# Mutational analysis of a minibinder against NapD

The starting design was an 86-residue minibinder, modelled with three of its loops and several β-strands set against the strands of the chaperone NapD from Cereibacter.

Target sequence: MREPEAHISSAILRVRPGEEAAVVRRVMAVPGCEVAAAGEGRLVVLIETESRGATGAALTELTLLEGVHSACMVYEQVEALKTLGEKA

Starting design: GETVEFGGVRLPLDHLGRSPRRRRPDRAAVALFLPDLTLLAFARERGGRLRYYLHVADRDDRPVYQVATSDEAAFAEAVRRALAAQ

Backbone model:
């Protein structure tokens, strides 16, 4: 049994200008991903998963989406859900 | 000028990215697409309290700075510092 963890990452996607809404819909189909903001040919995507492997898989999927020129992970952090919200 | 508030800090409306979702305080997220940096501020509810995150990247999307804290005043100061380094 493993301690539950949140792997919290953000990525900046560069997309074709004017196609932000279409790419947002495609991102919504990627497990663990949420679009925080879009505009000016960019999306900021939040990636929240239970593992480093799942984060990597999500980032790879984002780079392959139609309309995405690039996807760069800005930050990755691991937070134990027990420590963040629970008292000892 | 025109601003929006997040986590006790006022963010300029210039360069504000559009959120595609209805926002709630415990899942709020805003991003600024500034000429030389992208600033992402977001919140998550953890154990009944809000925890704030700041992720800052430069114009080449390389990480510059981050904060994760439940201290709203510390978060606001971190955001102000990031904007001032602009």
């Amino acid at each position: 049994m493993r301690e539950p963890e949140a792997h919290i990452s953000s990525a900046i996607l560069r997309v074709r200008p004017g196609e932000e809404a279409a790419v947002v819909r495609r991102v919504m189909a990627v497990p663990g991903c949420e679009v925080a903001a879009a505009g000016e040919g960019r999306l900021v995507v939040l990636i929240e998963t239970e593992s480093r492997g799942a984060t990597g898989a999500a980032l790879t999927e984002l780079t392959l989406l139609e309309g995405v020129h690039s996807a760069c992970m800005v930050y990755e952090q691991v937070e134990a859900l027990k420590t963040l919200g629970e008292k000892a | 000028g025109e601003t929006v508030e997040f986590g006790g800090v006022r963010l300029p409306l210039d360069h504000l990215g559009r959120s595609p979702r209805r926002r709630r305080p415990d899942r709020a997220a805003v991003a600024l697409f500034l000429p030389d940096l992208t600033l992402l501020a977001f919140a998550r509810e953890r154990g009944g309290r809000l925890r704030y995150y700041l992720h800052v990247a430069d114009r080449d999307d390389r990480p510059v700075y981050q904060v994760a804290t439940s201290d709203e005043a510390a978060f606001a100061e971190a955001v102000r510092r990031a904007l001032a380094a602009q």

All structures and changes in binding described here were computed, not measured.

At the centre, binder A31, F33, L40 and F42 covered a hydrophobic surface including target I8, V44 and L46. Binder R27, R44, R46 and R51 formed salt bridges with an acidic flank made of target E34, E48 and E79. Binder Y53 and H55 lay over target I8, S10 and Y75–E79, and D61 paired with target R14. On the far edge, the binder loop carrying R18 and P20 reached target V24, V35 and A38.

Each mutant was built on the current lead, initially the starting design, and compared with it. Mutations always refer to the binder.

## 1. R18M+L34M+V56D

R18M+L34M+V56D scored far below the starting design. Loop residue R18 had made a backbone hydrogen bond with target A38; M18 did not, and binder P20 came away from target V24 and V35. In strand 5, D56 lost the hydrogen bond that V56 had made to target Y75, while position 34 remained marginal. Release of the loop may have contributed, but the mutations were not separated.

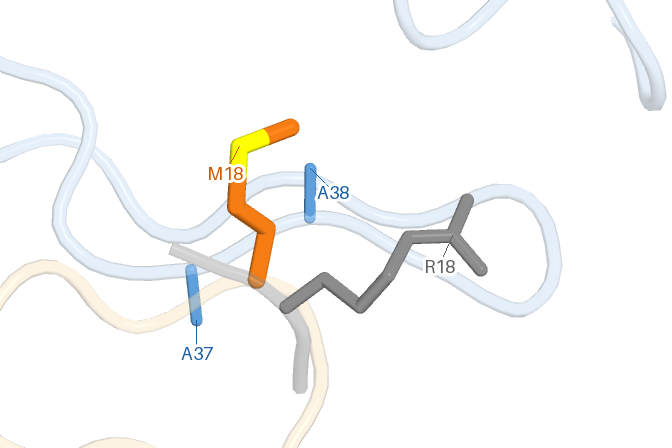
R18M near target A37 and A38, with the old side chain gray, the new one orange and target residues blue. These views use one predicted model apiece and draw its polar contacts as dashes; some don't hold up in repeat predictions, and the text doesn't count them.

## 2. A29D+R51L+D61A+A68K

Predicted affinity was essentially unchanged by A29D+R51L+D61A+A68K, and the starting design was retained. L51 gave up the salt bridge to target E79, but K68 formed one in its place, a possible compensation. A61 kept contact with target I12 while losing R14 and C72, and D29 brought a like charge near target E34. The original salt bridges at 51 and 61 thus appeared dispensable in this combination.

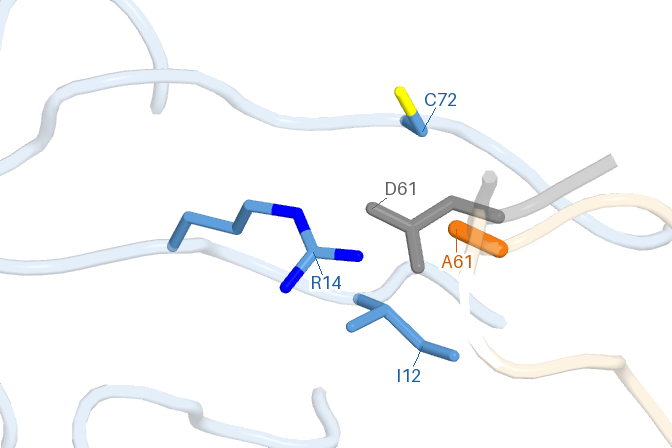
D61A beside target I12, R14 and C72.

## 3. G17Y+A31L+L40F

G17Y+A31L+L40F was computed to be highly unfavorable, and no reliable binding mode emerged. Binder A31 and L40, on adjacent strands, had both rested on target V44, while loop residue G17 had grazed target A37 and A38. All three replacements added bulk, so crowding was a plausible cause, although the new contacts could not be assessed.

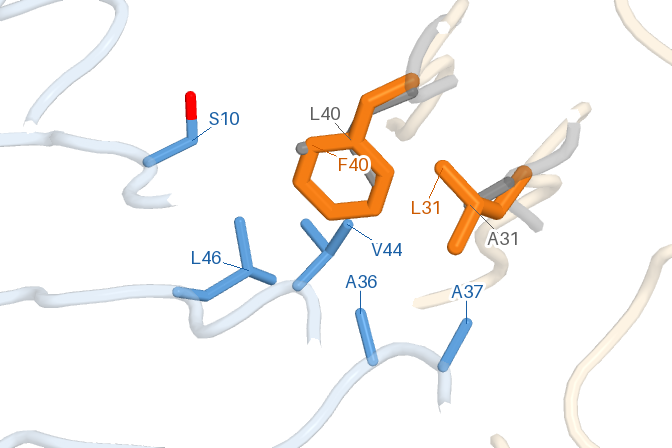
L40F and A31L with target S10, A36, A37, V44 and L46.

## 4. Y65S

Y65S scored level with the starting design and was not kept. The backbone hydrogen bond from this strand 6 position to target Y75 disappeared, as did the packing of binder Y53 on target Q77 and binder P63 on target V74. Neither the aromatic ring nor these contacts seemed essential.

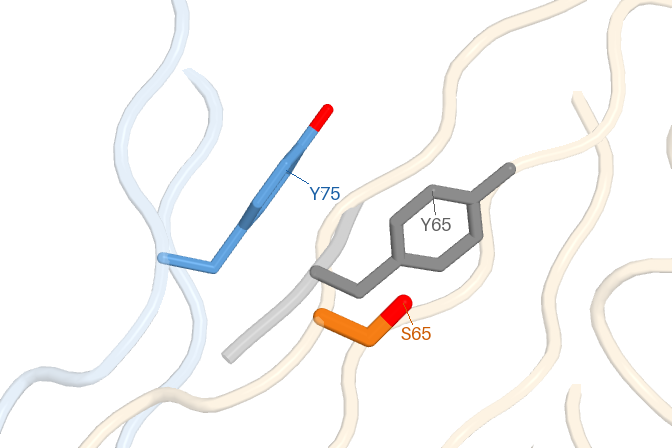
Y65S next to target Y75.

## 5. V30F+L37Q+R46Y+P63A

The V30F+L37Q+R46Y+P63A mutant was predicted to bind more tightly and became the current lead. In strand 4, R46 had paired with target E48 and touched L84. Y46 hydrogen-bonded to that same glutamate and packed against target A6, E48, E79 and L81, suggesting that a ring with a hydroxyl suited this partly polar, partly hydrophobic site.

A63 retained target V74 but lost Y75, binder Q66 gained a hydrogen bond to target Q77, and positions 30 and 37 made no stable contact. Y46 was the likeliest contributor, though it was not isolated.

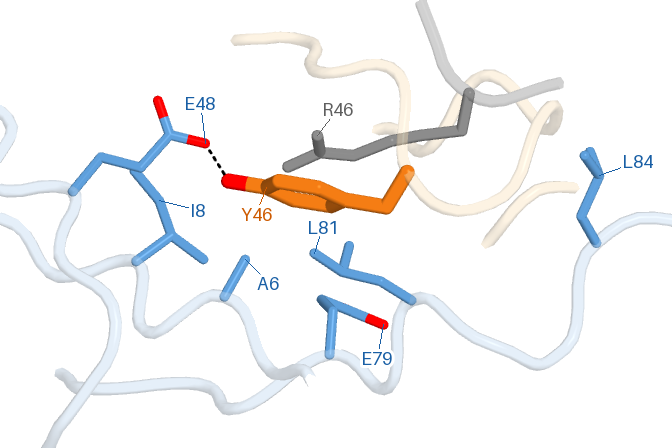
R46Y among target A6, I8, E48, E79, L81 and L84.

## 6. P20D+R27E+F42T+D61M

With P20D+R27E+F42T+D61M, predicted affinity fell sharply and the complex could not be placed with confidence. Binder P20 had touched target V24 and V35, F42 had covered target I8 and L46, and R27 and D61 had made salt bridges. Reversing the charge at 27, opposite target E34 and E48, and making two hydrophobic contacts polar could each have been costly.

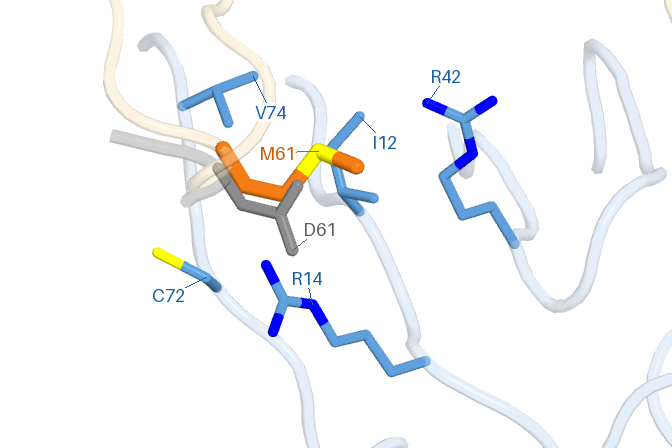
D61M with target I12, R14, R42, C72 and V74.

## 7. Y46R+Q66R+A68S

Y46R+Q66R+A68S scored below the current lead. The restored arginine recovered its salt bridge to target E48 but gave up the tyrosine's broader packing. R66 still engaged target Y75 and Q77, and S68 stayed peripheral. The binder's R18–P20 loop also lost its hold. The result was consistent with a preference for Y46, without establishing it.

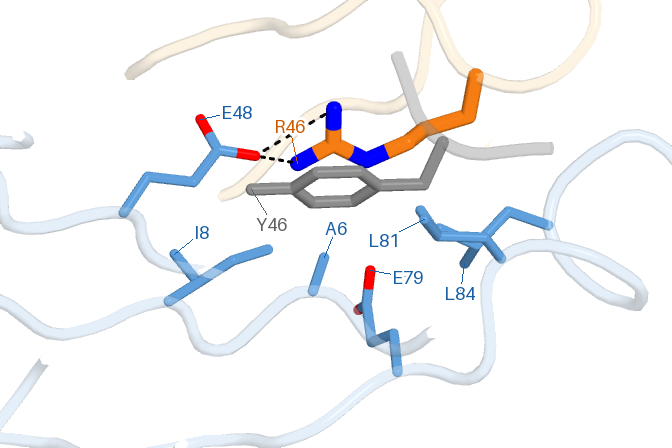
Y46R with target A6, I8, E48, E79, L81 and L84.

## 8. R27Y+F33Y+G47K

Weaker binding was predicted for R27Y+F33Y+G47K. Y27 hydrogen-bonded to target E34 and packed on L46, but the salt bridges to target E34 and E48 were gone. In strand 3, Y33 kept target R42 and V44 while losing A38 and G39, perhaps because the hydroxyl fitted poorly beside that turn. The added contact between binder K47 and target G85 did not rescue the mutant.

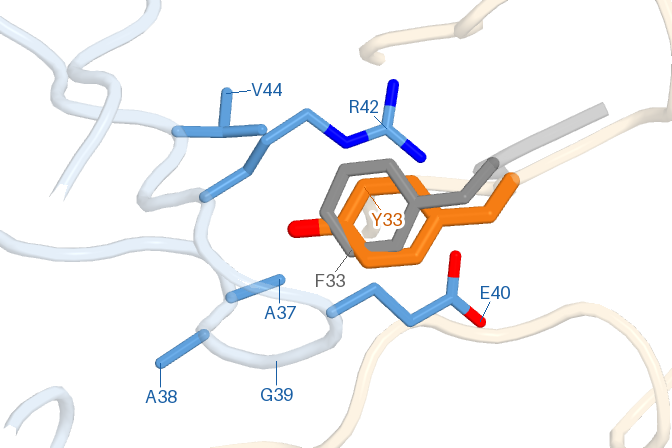
F33Y with target A38, G39, R42 and V44.

## 9. A29W+F42V+R44Y+D61I

A29W+F42V+R44Y+D61I produced a large drop in predicted affinity. The binder shifted on the target, and its R18–P20 loop lost its original contacts. V42 no longer reached target I8 or L46, and Y44 exchanged salt bridges with target E34 and E48 for hydrogen bonds to Y75 and E79. W29 and I61 gained packing, the latter without a salt bridge to target R14. These new contacts apparently could not replace the original fit.

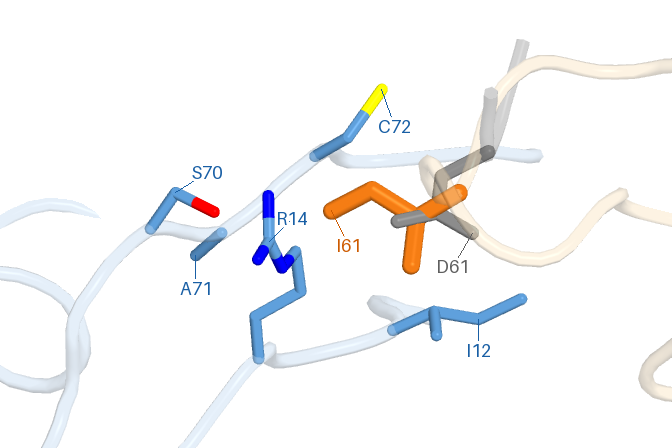
D61I beside target I12, R14, A71 and C72.

## 10. A31E+F33W+D61S+A63L

A31E+F33W+D61S+A63L scored well below the current lead, by a wide margin. E31 left target V44 for A37, W33 moved from target A38 and G39 toward I12, and the R18–P20 loop detached. S61 retained only target I12, whereas L63 added target Y75. As with A31L, a larger residue at 31 accompanied a steep decline, suggesting limited room there; a carboxylate would also be poorly solvated at this hydrophobic site.

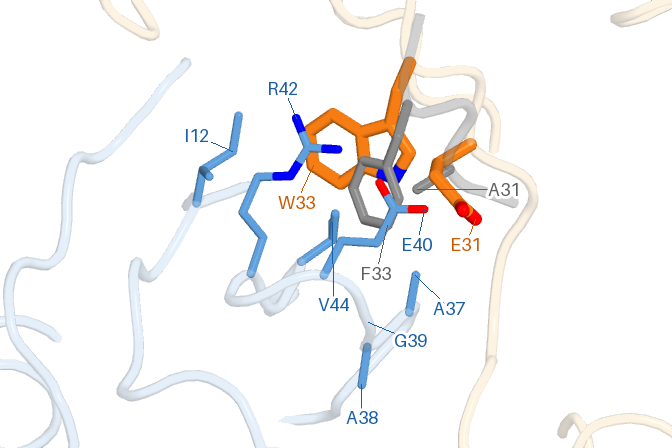
F33W and A31E with target I12, A37, A38, G39, R42 and V44.

## 11. R22P+R59P+A82L

Predicted affinity rose with R22P+R59P+A82L, and all three mutations were carried forward. Loop position 22 and helix position 82 made no lasting target contact before or after, and P59 preserved the backbone hydrogen bond to target R14. Only the packing of binder A68 on target Q77 was new. The prolines may have stiffened their loops, but the contacts did little to explain the gain.

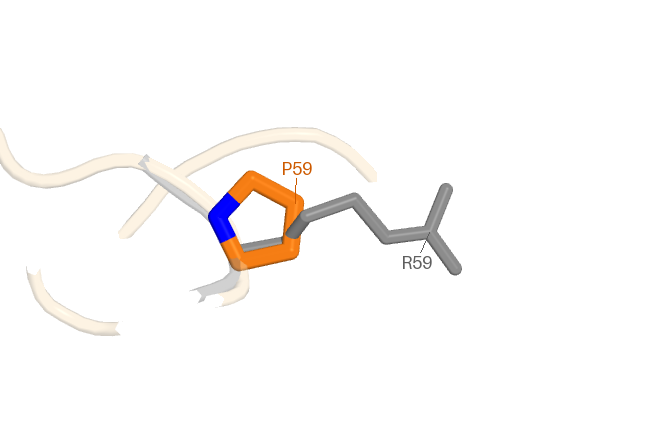
R59P, with no target residue close enough to be drawn.

## 12. R18V+P25G+P59A

The R18V+P25G+P59A mutant was predicted to bind more weakly. V18 lost the backbone hydrogen bond to target A38, and binder A29 and A68 lost their packing. A59 still bonded to target R14, and position 25 remained out of contact. Removing two prolines may have loosened the loops, although this could not be distinguished from the change at 18.

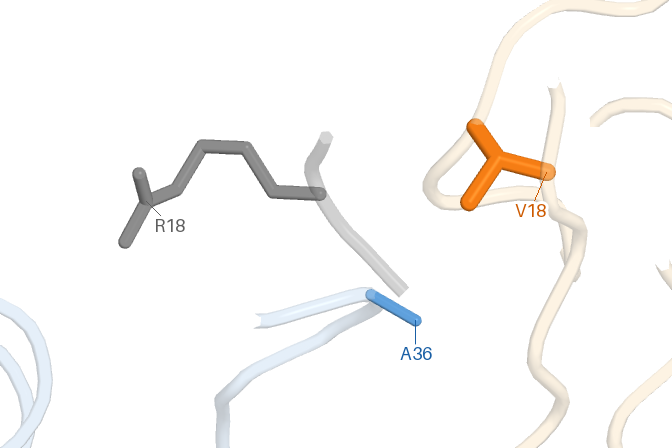
R18V near target A36, with the old binder laid onto the new pose.

## 13. Y46L+R51Q+D61W

Y46L+R51Q+D61W was computed to be strongly unfavorable. L46 kept most of the tyrosine's packing but could not hydrogen-bond to target E48. Q51 and W61 lost salt bridges to target E79 and R14, and nearby binder F33 and T38 shed contacts. Because mutant 2 had tolerated losing both bridges, the missing hydroxyl, the bulky tryptophan or the lack of a compensating K68 seemed likelier explanations.

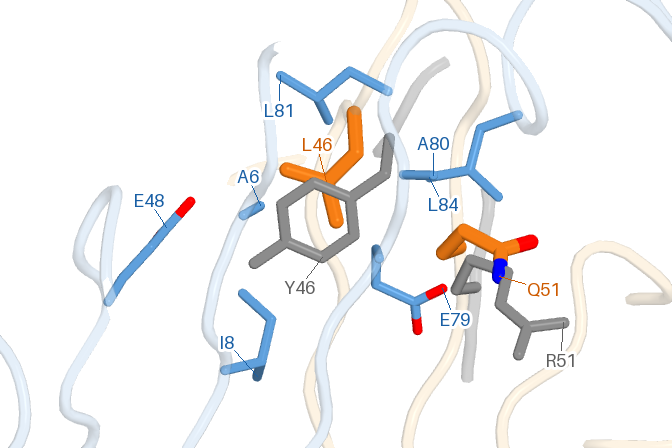
Y46L and R51Q with target A6, I8, E48, E79, L81 and L84.

## 14. A63R

On its own, A63R lowered predicted affinity. The arginine touched target V74 and Y75, as alanine did in the current lead, but distant binder Y46 lost packing on target A6, E48 and E79. A long, charged side chain in strand 6 may have altered how the binder was seated; the local contacts offered no explanation.

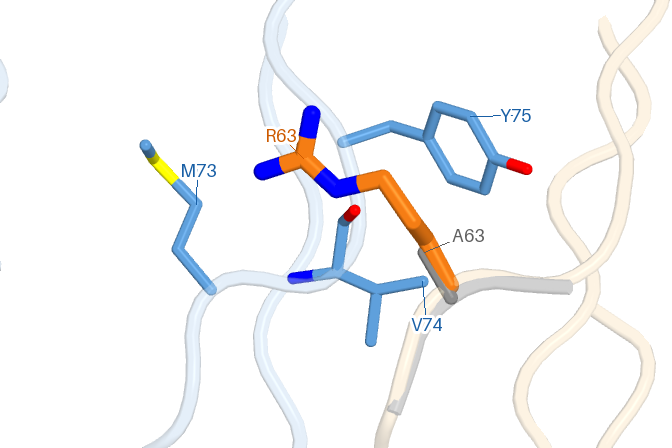
A63R beside target M73, V74 and Y75.

## 15. H15K

H15K scored below the current lead. Neither residue at this loop position made a persistent target contact, and the only interface change was added packing of binder L40 on target L46. The contacts therefore did not account for the decline.

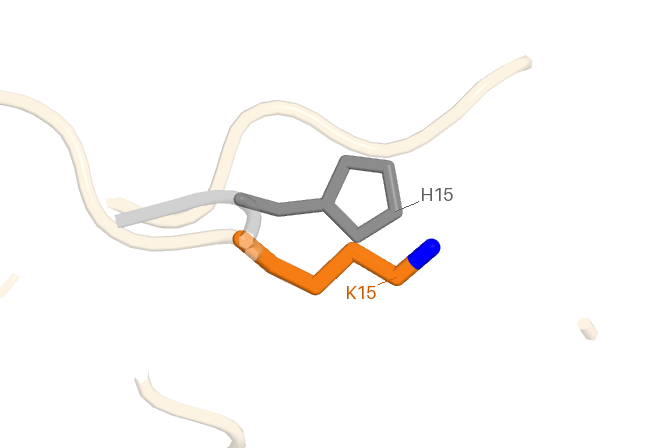
H15K, with no target residue near enough to be shown.

## 16. R18F+F42M+H55S+V56Y

Much weaker binding was predicted for R18F+F42M+H55S+V56Y. In strand 5, S55 lost the histidine's hydrogen bonds to target S10 and Q77, and Y56 made no stable contact. M42 kept target L46 but exchanged I8 for Y75. F18 preserved the backbone bond to target A38, showing that this bond did not require arginine. The losses at 42 and 55 were therefore the more plausible causes.

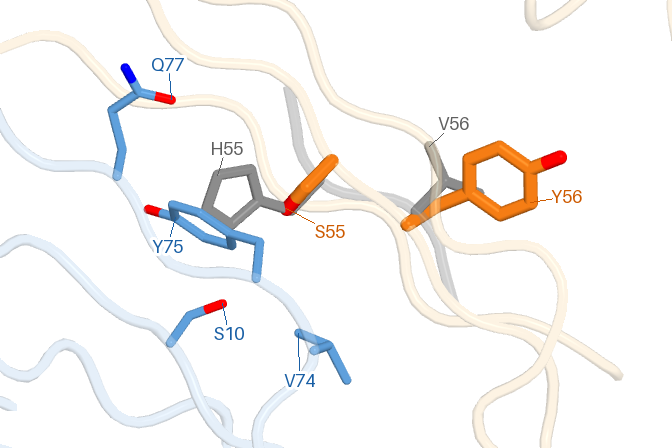
H55S and V56Y with target S10, V74, Y75 and Q77.

## 17. D26E

D26E was computed to be favorable and became the current lead. Neither acidic residue contacted the target steadily, but binder R23, in the same loop, gained a salt bridge to target E34 and a hydrogen bond to the backbone of target V35. The longer side chain probably acted indirectly, by changing how the loop presented R23.

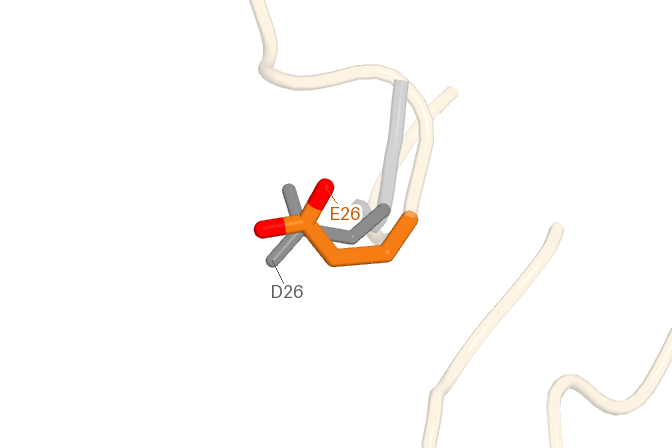
D26E, with no target residue close enough to be drawn.

## Final design and target preferences

The best design overall was mutant 17, carrying R22P+D26E+V30F+L37Q+R46Y+R59P+P63A+A82L. It scored far above the starting design, and its interface was predicted with confidence.

Final design: GETVEFGGVRLPLDHLGRSPRPRRPERAAFALFLPDQTLLAFAREYGGRLRYYLHVADPDDRAVYQVATSDEAAFAEAVRRLLAAQ

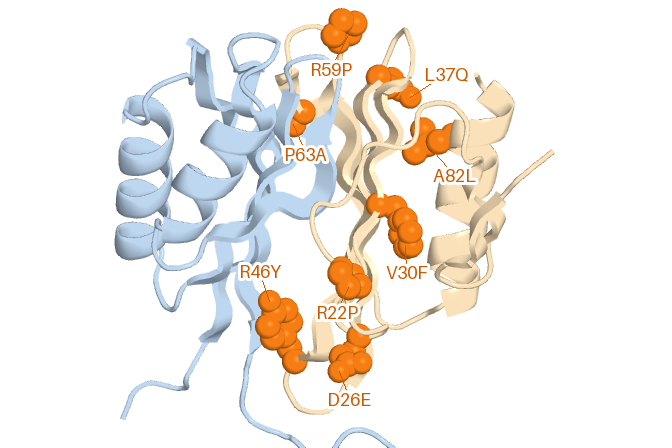
The final complex, with the target pale blue, the binder pale orange and side chains that differ from the start as orange spheres.

Most mutations were tested in groups, so the preferences at individual positions remained inferences. Over target I8, V44 and L46, the predictions favored a close hydrophobic fit: a small residue at binder 31, leucine at 40 and phenylalanine at 33 and 42. Along the acidic flank of target E34, E48 and E79, they favored binder arginines at 23, 27 and 44, with Y46 and Y53 combining packing and hydrogen bonds. The best designs also kept binder H55 bonded to target S10 and Q77, and the R18–P20 loop seated on target V24, V35 and A38.

Binder D61 paired with target R14, although alanine was tolerated in one combination, and Y65 could be replaced by serine. Loop residues without direct contacts also affected predicted affinity, as H15K and D26E showed. The predictions argued against added bulk at binder 31, 33, 40 and 61, loss of the ring at 42, removal of positive charge at 27 and 44, and arginine at 63.